# Mutating an antibody Fv against lipoprotein LpqN

The target was lipoprotein LpqN from Corynebacterium: MNVIAYDKSISEAPLANATAQLEQCSAMTVEVAGITQNVTTEQRPFEADASDGYAMVQTTESGDGAPLQVYTTVAEKNGVIVTIGVSTADEASIQAVNDTLDMILERV

Starting Fv, numbered sequentially along its heavy (H:) and light (L:) chains, with unprefixed residues below belonging to the target: VH: QVQLVQSGAEVKKPGSSVKVSCKSSGGDRPVKRMSWVRQAPGQGLDWMGGIRFKDGKAAYAQKFQGRVTISADIFSNTAYMELNSLTSEDTAVYFCARVIGSEKNPIMDVWGQGTTVTVSS VL: QSALTQPPAVSGTPGQRVTISCSGSDSFMSKNGINWYQQFPGTAPKLLIYSNINRMSVVPDRFSGSKSGTSASLAISGLQSEDEAEYYCAAFDNNLKGFVFGGGTQLTVL

The two are predicted to dock like this:
């Protein structure tokens, strides 16, 4: 679980035009180290008490194993941007991320 | 699995008031925000207002401003909608709905079963 | 007058693809995401799609949402008799700080 929190005056890029970017990049093909990978992005309902935010699961498939999934959530409250990610998308891990986000947002 | 259970049907006289309750239960996180929506017979959906449980801050649709009071009890996980000065035009089904999402992009994702309020003389 | 306009009725036959439109002003549609609800008679609305394209996990993938310009659409492929219902588009209006609904569209499956 990776957690980043900072004053939004440093950067608003994680939230700027996020809805349009998530819709435009919902499915794409990328190459990493010469291997073609299919990446899909699916939004999840954002449940935290924040001014702005989103949650998503990115799934990467290269055809030779179980898909790699990353759950990411981004929130803004009181001028602070909080980003949390985890390299799995099982429901227990997603719940732990969302609980951690709630705890951080209560203190900002 | 969050569930919203509303109080039972009510029959009211014109000029009186009605108070409908909506209790949330289940799920792994408490409900933080609730909306009230009504639907007159054969008509569409009409948002009345909503509330944030944490501080009791309520907002109201202009159509209902001054006649509706929305409140919440965080300890019982219950929201209330009280509508005053009833007329026959207030005959409708009244729904509560959980609100999730950011302040910028809220959604009503889980709804109560509805409470029928009939206003007749 | 609602900020969102829907046709009052649409129809289709089983197996077909139907679309239900939802239109608003350019400024409203560019600023606010569109949600879609299904309502059967005597029951509460059920959220199908939020923020233009995002399907709720329990909703079959034959339901899809889109938005382009001043119009949003709910598409139902492989139409089934149980899809016969009232469908509402909705949005949170960030100027009024409240939810708004379209007038609803009755889908009939012939």
């Amino acid at each position: 679980m990776n957690v980043i929190a900072y004053d939004k005056s440093i950067s608003e890029a994680p939230l700027a035009n996020a809805t349009a970017q998530l819709e435009q990049c919902s499915a794409m093909t990328v190459e990493v180290a010469g291997i073609t990978q299919n990446v899909t992005t699916e939004q999840r309902p954002f449940e935290a008490d924040a001014s702005d935010g989103y949650a998503m699961v990115q799934t990467t498939e290269s055809g030779d194993g179980a898909p790699l999934q990353v759950y990411t959530t981004v929130a803004e409250k009181n001028g602070v941007i909080v980003t949390i990610g985890v390299s799995t998308a099982d429901e227990a891990s997603i719940q732990a991320v969302n609980d951690t986000l709630d705890m951080i947002l209560e203190r900002v | 699995q969050v569930q919203l259970v509303q109080s039972g049907a009510e029959v009211k006289k014109p000029g009186s008031s009605v108070k409908v309750s909506c209790k949330s239960s289940g799920g792994d996180r408490p409900v933080k925000r609730m909306s009230w929506v009504r639907q007159a017979p054969g008509q569409g959906l009409d948002w009345m207002g909503g509330i944030r449980f944490k501080d009791g801050k309520a907002a109201y649709a202009q159509k209902f401003q001054g006649r509706v009071t929305i409140s919440a009890d965080i300890f019982s996980n219950t929201a209330y909608m009280e509508l005053n000065s009833l007329t026959s035009e207030d005959t409708a089904v009244y729904f509560c709905a959980r609100v999730i999402g950011s302040e910028k992009n809220p959604i009503m994702d889980v709804w109560g079963q509805g409470t029928t309020v009939t206003v007749s003389s | 007058q609602s900020a969102l306009t829907q046709p009052p009725a649409v129809s289709g036959t089983p197996g077909q693809r139907v679309t239900i439109s939802c239109s608003g002003s350019d400024s409203f549609m560019s600023k606010n995401g569109i949600n879609w609800y299904q309502q059967f008679p005597g029951t509460a609305p059920k959220l199908l799609i939020y923020s233009n394209i995002n399907r709720m996990s329990v909703v079959p993938d034959r339901f899809s949402g889109s938005k382009s310009g001043t119009s949003a659409s709910l598409a139902i492929s492989g139409l089934q008799s149980e899809d016969e219902a009232e469908y509402y588009c909705a949005a949170f209006d960030n100027n009024l700080k409240g939810f708004v609904f379209g007038g609803g569209t009755q889908l009939t499956v012939l």

All structures and binding outcomes here were computer predictions, not measurements.

## CDR-H1, CDR-H3 and the light-chain edge

The first variant changed K to L at position H:32, where the lysine formed a salt bridge with D102. Predicted binding showed a gain over the starting design, so this became the template, the best design so far. The leucine only grazed E47 and D49, but H:R29 and H:R98 now engaged E47. Removing the lysine may have let these arginines settle against the acidic loop.

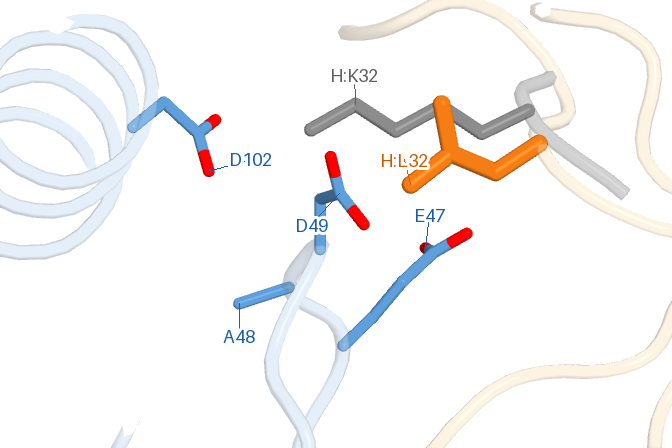
K to L at H:32 near E47, D49 and D102, with the old side chain gray, the new orange and target residues blue. Dashes in these pictures mark polar contacts in a single prediction; some don't hold up in repeat predictions, and the text doesn't count them.

Next came R to I at H:98, S to G at H:102 and S to R at L:51. The old residues had respectively paired with E47, packed against F46 and D52, and brushed T19 and E23. The variant showed greatly reduced predicted binding. No reliable pose emerged, leaving the lost salt bridge as just one suspect.

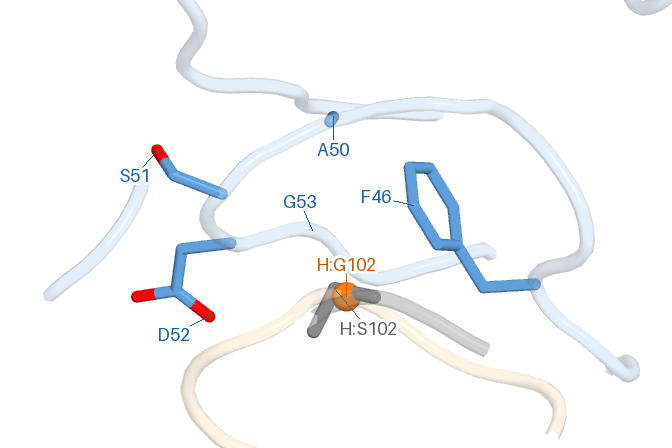
S to G at H:102 beside F46, S51 and D52.

Y to N at L:50 replaced a framework tyrosine that lay against P45 and hydrogen-bonded to the R44 backbone. With asparagine installed, the Fv was predicted to be a far inferior binder. The complex could not be modelled confidently; asparagine was probably too short to supply the support this template drew from the ring.

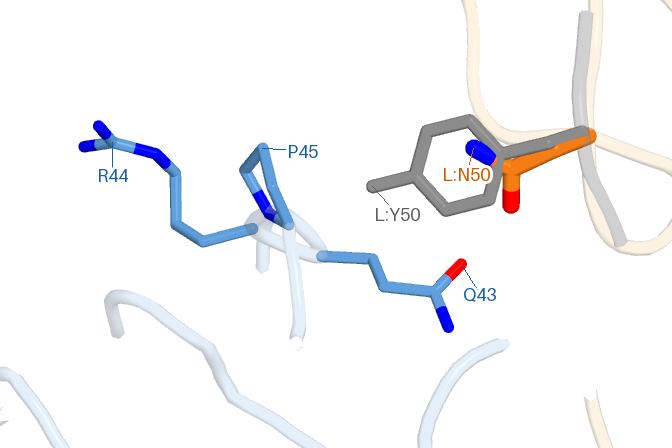
Y to N at L:50 beside Q43, R44 and P45.

Another variant combined I to V at H:100, G to L at H:101 and Y to F at L:50. The isoleucine rested on E47, the glycine made a backbone hydrogen bond with F46, and the tyrosine held R44 and P45. Following these mutations, the modelled complex was much less stable. H:V100 reached P45, H:L101 pressed on F46, D52 and G53, and L:F50 packed without its hydrogen bond. The pose shifted and H:R29 lost its salt bridge to E47, perhaps because leucine needed more room than glycine.

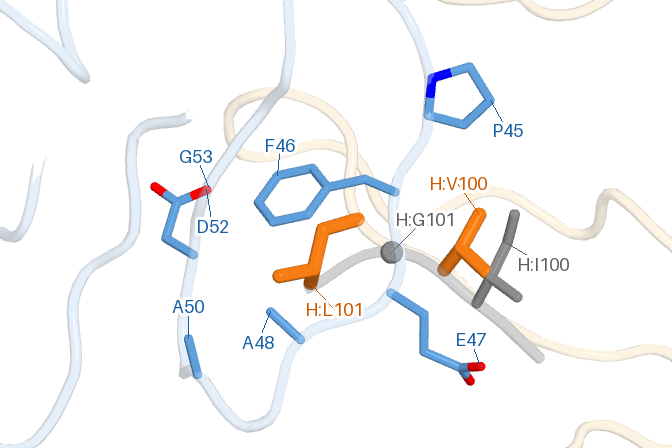
G to L at H:101 and I to V at H:100 near P45, F46, E47 and D52.

P to K at H:30, S to N at H:102 and I to T at L:53 followed. The proline had no steady contact, the serine sat against F46 and D52, and the isoleucine against E23. This variant was a far worse predicted binder than the template. Without a dependable pose the cause stayed open, though H:102 had again been altered.

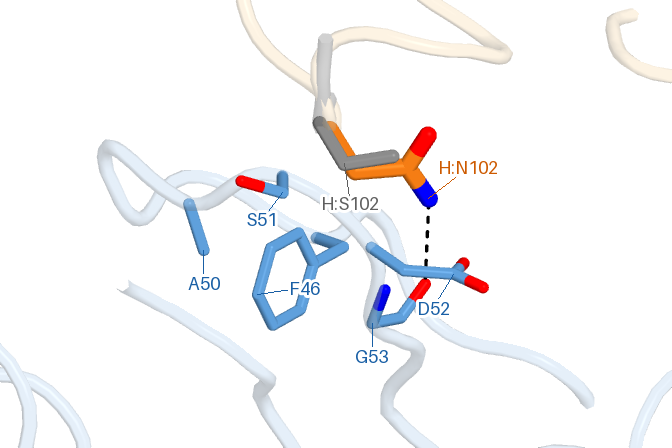
S to N at H:102 beside F46, S51 and D52.

D to R at H:28, R to K at H:29 and N to Y at H:105 were tried together. The aspartate packed on Q95, the arginine bridged E47 and D102, and the asparagine skimmed D52. The prediction placed this variant above the template, and all three mutations were kept. H:R28 stayed on Q95, H:K29 retained D102 and a hydrogen bond to the E47 backbone, and H:Y105 lightly touched T19, D52 and G53. Trading negative for positive charge near D99 and D102 plausibly helped, but was not tested alone.

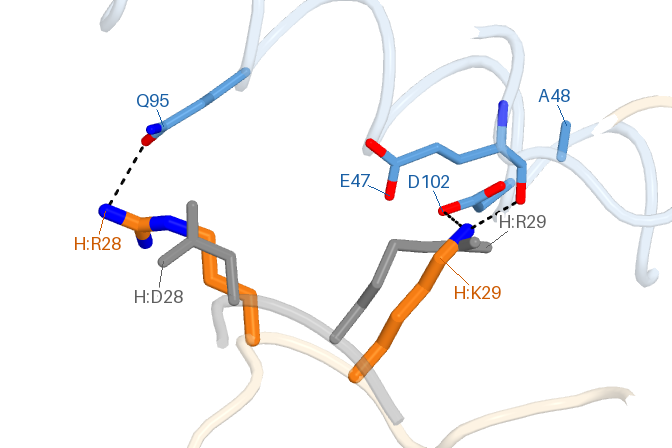
D to R at H:28 and R to K at H:29 near E47, Q95 and D102.

## CDR-L2 and its heavy-chain neighbours

The next mutations were M to I at H:108, which made no steady contact, N to T at L:52, which hydrogen-bonded to E23, and N to T at L:54, which packed on Q43. The computed result was a gain in binding, making this the template. The threonines preserved those contacts, and H:I108 stayed off the target. Elsewhere, H:K54 gained a salt bridge to D49 and H:K29 packed against E47 and D102, while L:Y50 and L:M56 eased off P45. The benefit may therefore have come indirectly, through how the Fv sat.

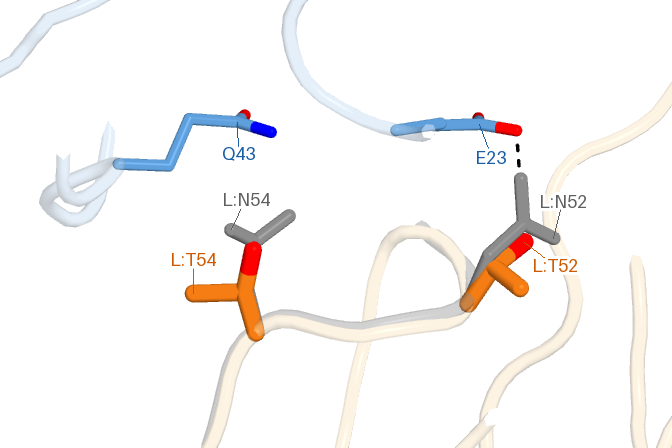
N to T at L:52 and L:54 beside E23 and Q43.

Y to S at H:105, I to H at L:53 and T to W at L:54 replaced residues resting on T19, E23 and Q43, respectively. The variant showed sharply reduced predicted binding. H:S105 lost contact, L:H53 stayed on E23, and L:W54 reached E42 and hydrogen-bonded to Q43. However, the hydrogen bonds from L:S51 to Q43 and L:T52 to E23 disappeared, as did the H:K54 salt bridge to D49. The bulkier loop may have disturbed its neighbours.

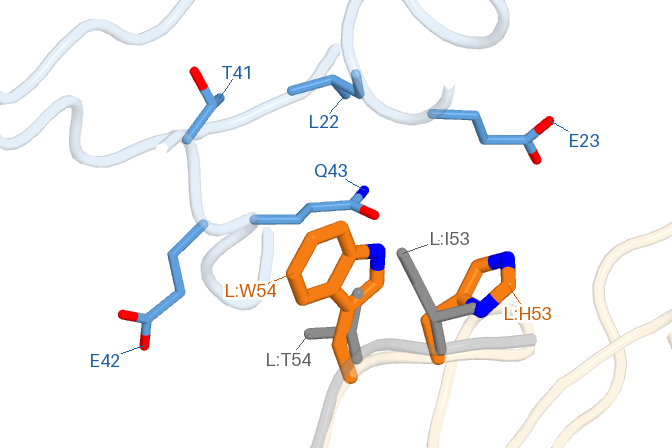
T to W at L:54 and I to H at L:53 near E23, E42 and Q43.

K to R at H:29 and T to N at L:54 restored starting residues, alongside I to S at L:53. The outgoing lysine engaged E47 and D102, the threonine Q43 and the isoleucine E23. With these installed, the Fv was expected to be a much inferior binder. H:R29 bridged both acids but lost the backbone hydrogen bond, L:N54 kept Q43, and L:S53 scarcely reached E23. Lost packing at L:53 was a plausible cause, although the reversions could also have undone earlier gains.

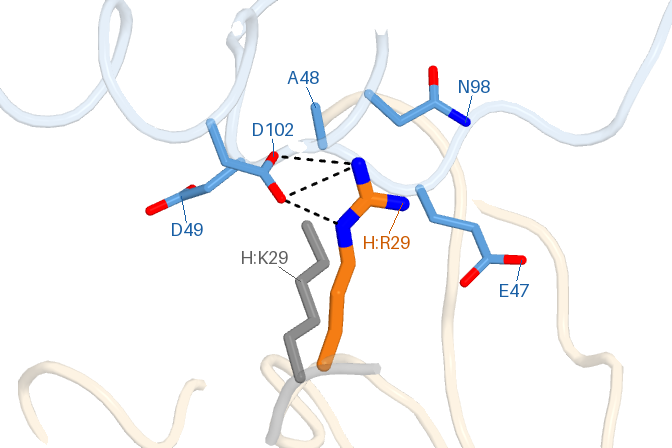
K to R at H:29 near E47 and D102.

R to M at H:52, Y to R at L:50 and I to P at L:53 came next. The arginine had grazed D49, the tyrosine now only brushed Q43 through P45, and the isoleucine lay on E23. Following the changes, the complex was predicted to be less stable. H:M52 made no steady contact, L:P53 still packed on E23, and L:R50 hydrogen-bonded to Q43 while L:S51 stopped doing so. The new bond apparently just replaced an old one, and packing on E47 and T19 was lost too.

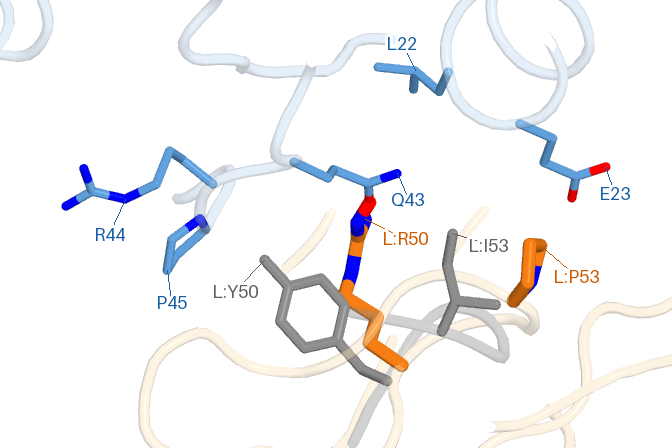
I to P at L:53 and Y to R at L:50 near E23, Q43 and P45.

## CDR-H3 and the flanking loops

Y to H at H:105 exchanged the ring resting on T19. This variant was predicted to bind about as well as the template, which stayed unchanged. Histidine kept the packing and added a hydrogen bond to T19, suggesting that either ring sufficed.

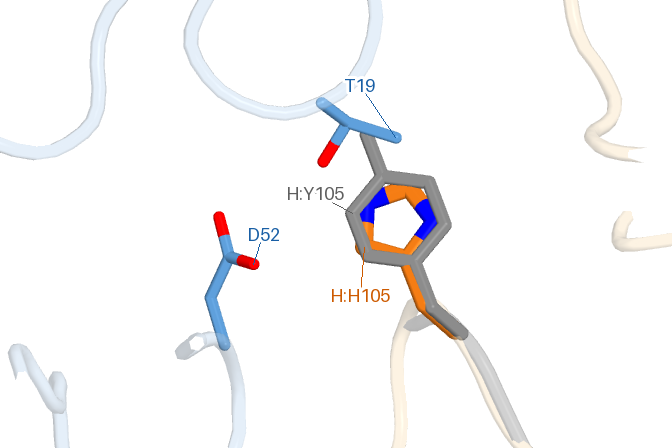
Y to H at H:105 near T19 and D52.

I to M at H:100 and E to T at H:103 were combined with T to Y at L:54. The isoleucine packed on E47 and the threonine on Q43; the glutamate, close to the like-charged D49, touched S51 and bonded backbone to backbone with A50. The prediction put this variant far below the template. No trustworthy pose remained to show why, and any benefit from relieving charge repulsion was hidden.

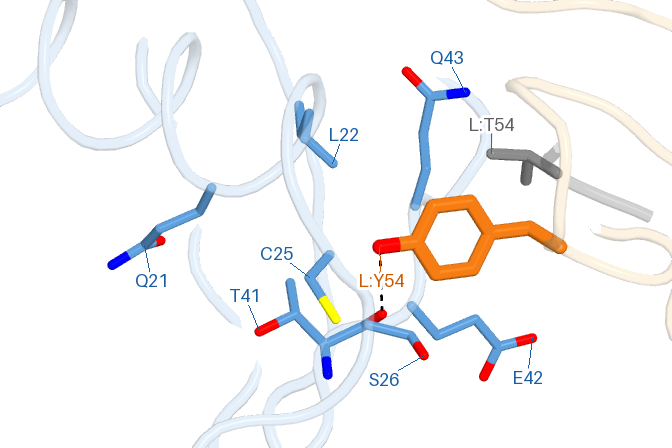
T to Y at L:54 near L22, E42 and Q43.

S to R at H:102 changed only the serine tucked against F46 and D52. The predicted result was a large loss of binding, with no well-defined pose. Despite the nearby acid, arginine probably did not fit. Since the glycine and asparagine variants had also lost their poses, albeit with other mutations, serine's particular size and hydroxyl may have mattered.

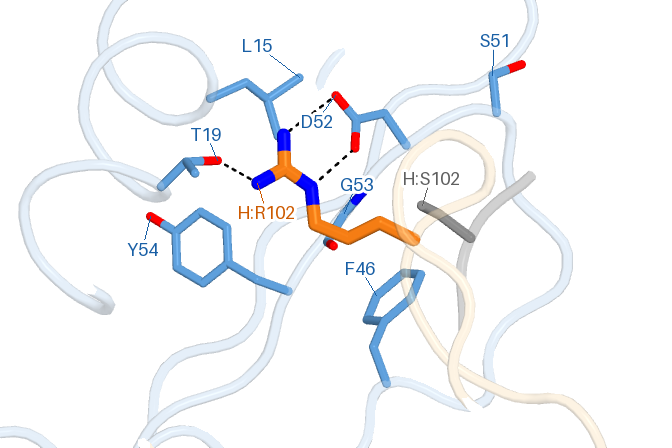
S to R at H:102 among F46, S51, D52 and G53.

K to N at H:104, Y to W at L:50 and T to Y at L:54 followed. The lysine paired with D52 and the S51 backbone, the tyrosine skimmed Q43 through P45, and the threonine touched Q43. The variant showed much weaker computed binding. H:N104 hydrogen-bonded to S51 and D52, L:W50 packed along Q43 through P45, and L:Y54 reached L22 and E42. These added contacts did not explain the drop; losing the salt bridge might have contributed.

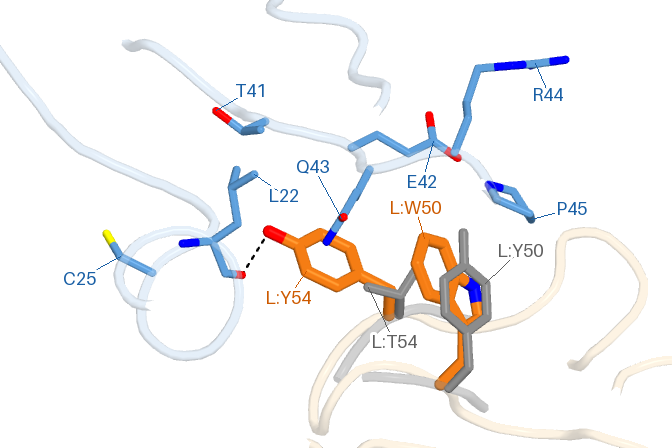
T to Y at L:54 and Y to W at L:50 near L22, Q43 and P45.

Y to N at L:50 returned, with I to V at L:53 and T to K at L:54, altering the light touch near P45 and the packing on E23 and Q43. With these installed, the Fv was an inferior binder in the prediction. L:N50 lost contact, L:V53 hardly met E23, and L:K54 stayed on Q43. E23 also lost its L:K67 salt bridge and L:T52 packing, suggesting that this edge had loosened.

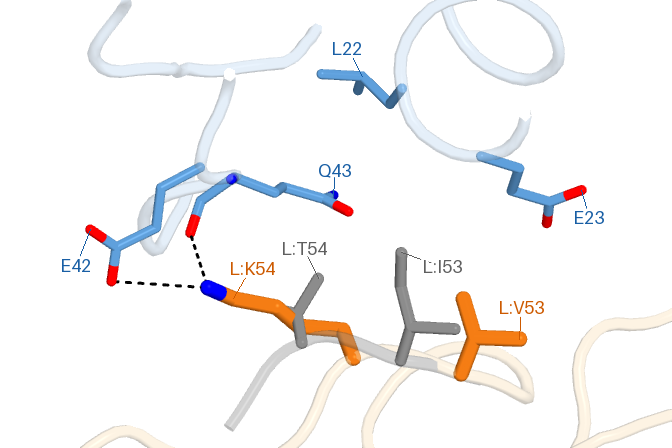
T to K at L:54 and I to V at L:53 near E23 and Q43.

L to P at H:32 replaced a leucine that now packed on D49. Following this mutation, the modelled complex was less stable. Proline made no steady contact, and H:K29 lost its packing on E47 and D102, perhaps because proline constrained the CDR-H1 backbone.

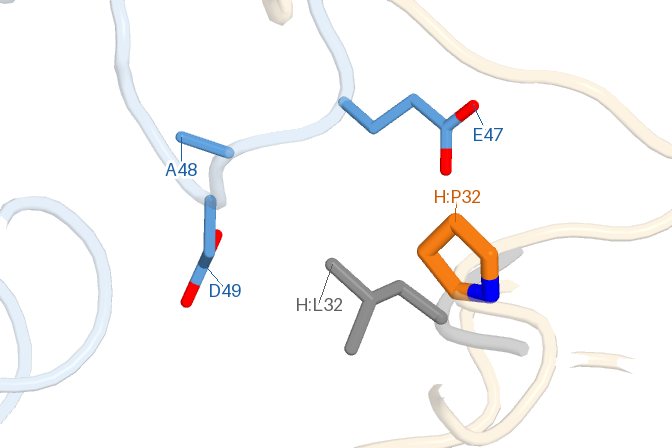
L to P at H:32 near E47, A48 and D49.

## The interface as a whole

The best design was the template from the seventh variant, with a confidently modelled interface and far better predicted binding than the start. It carried H:R28, H:K29, H:L32, H:Y105, H:I108, L:T52 and L:T54: VH: QVQLVQSGAEVKKPGSSVKVSCKSSGGRKPVLRMSWVRQAPGQGLDWMGGIRFKDGKAAYAQKFQGRVTISADIFSNTAYMELNSLTSEDTAVYFCARVIGSEKYPIIDVWGQGTTVTVSS VL: QSALTQPPAVSGTPGQRVTISCSGSDSFMSKNGINWYQQFPGTAPKLLIYSTITRMSVVPDRFSGSKSGTSASLAISGLQSEDEAEYYCAAFDNNLKGFVFGGGTQLTVL

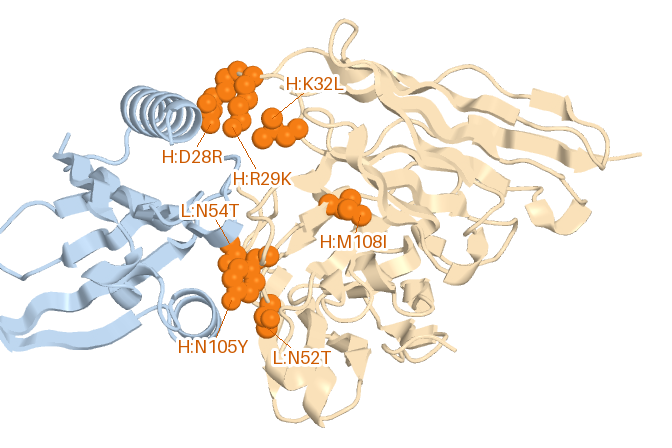
The final complex, with the target pale blue, the binder pale orange and mutated side chains as orange spheres.

The predictions favored positive side chains facing the target's acids: H:R28 and H:K29 near D99 and D102, H:K54 near D49 and E106, H:R98 at E47 and H:K104 at D52. H:32 was an exception, where leucine beat both lysine and proline. CDR-H3 made backbone hydrogen bonds with F46, A50 and S51, and fared best with glycine at H:101, serine at H:102, and tyrosine or histidine at H:105.

On the light chain, they favored small hydroxyl-bearing residues at L:51, L:52 and L:54 facing E23 and Q43, with isoleucine at L:53 and tyrosine at L:50. The changes to avoid were replacing H:S102 or L:Y50 and, less certainly because they were never isolated, shrinking L:53 or enlarging H:101 or L:54. Extra contacts alone did not ensure better predicted binding.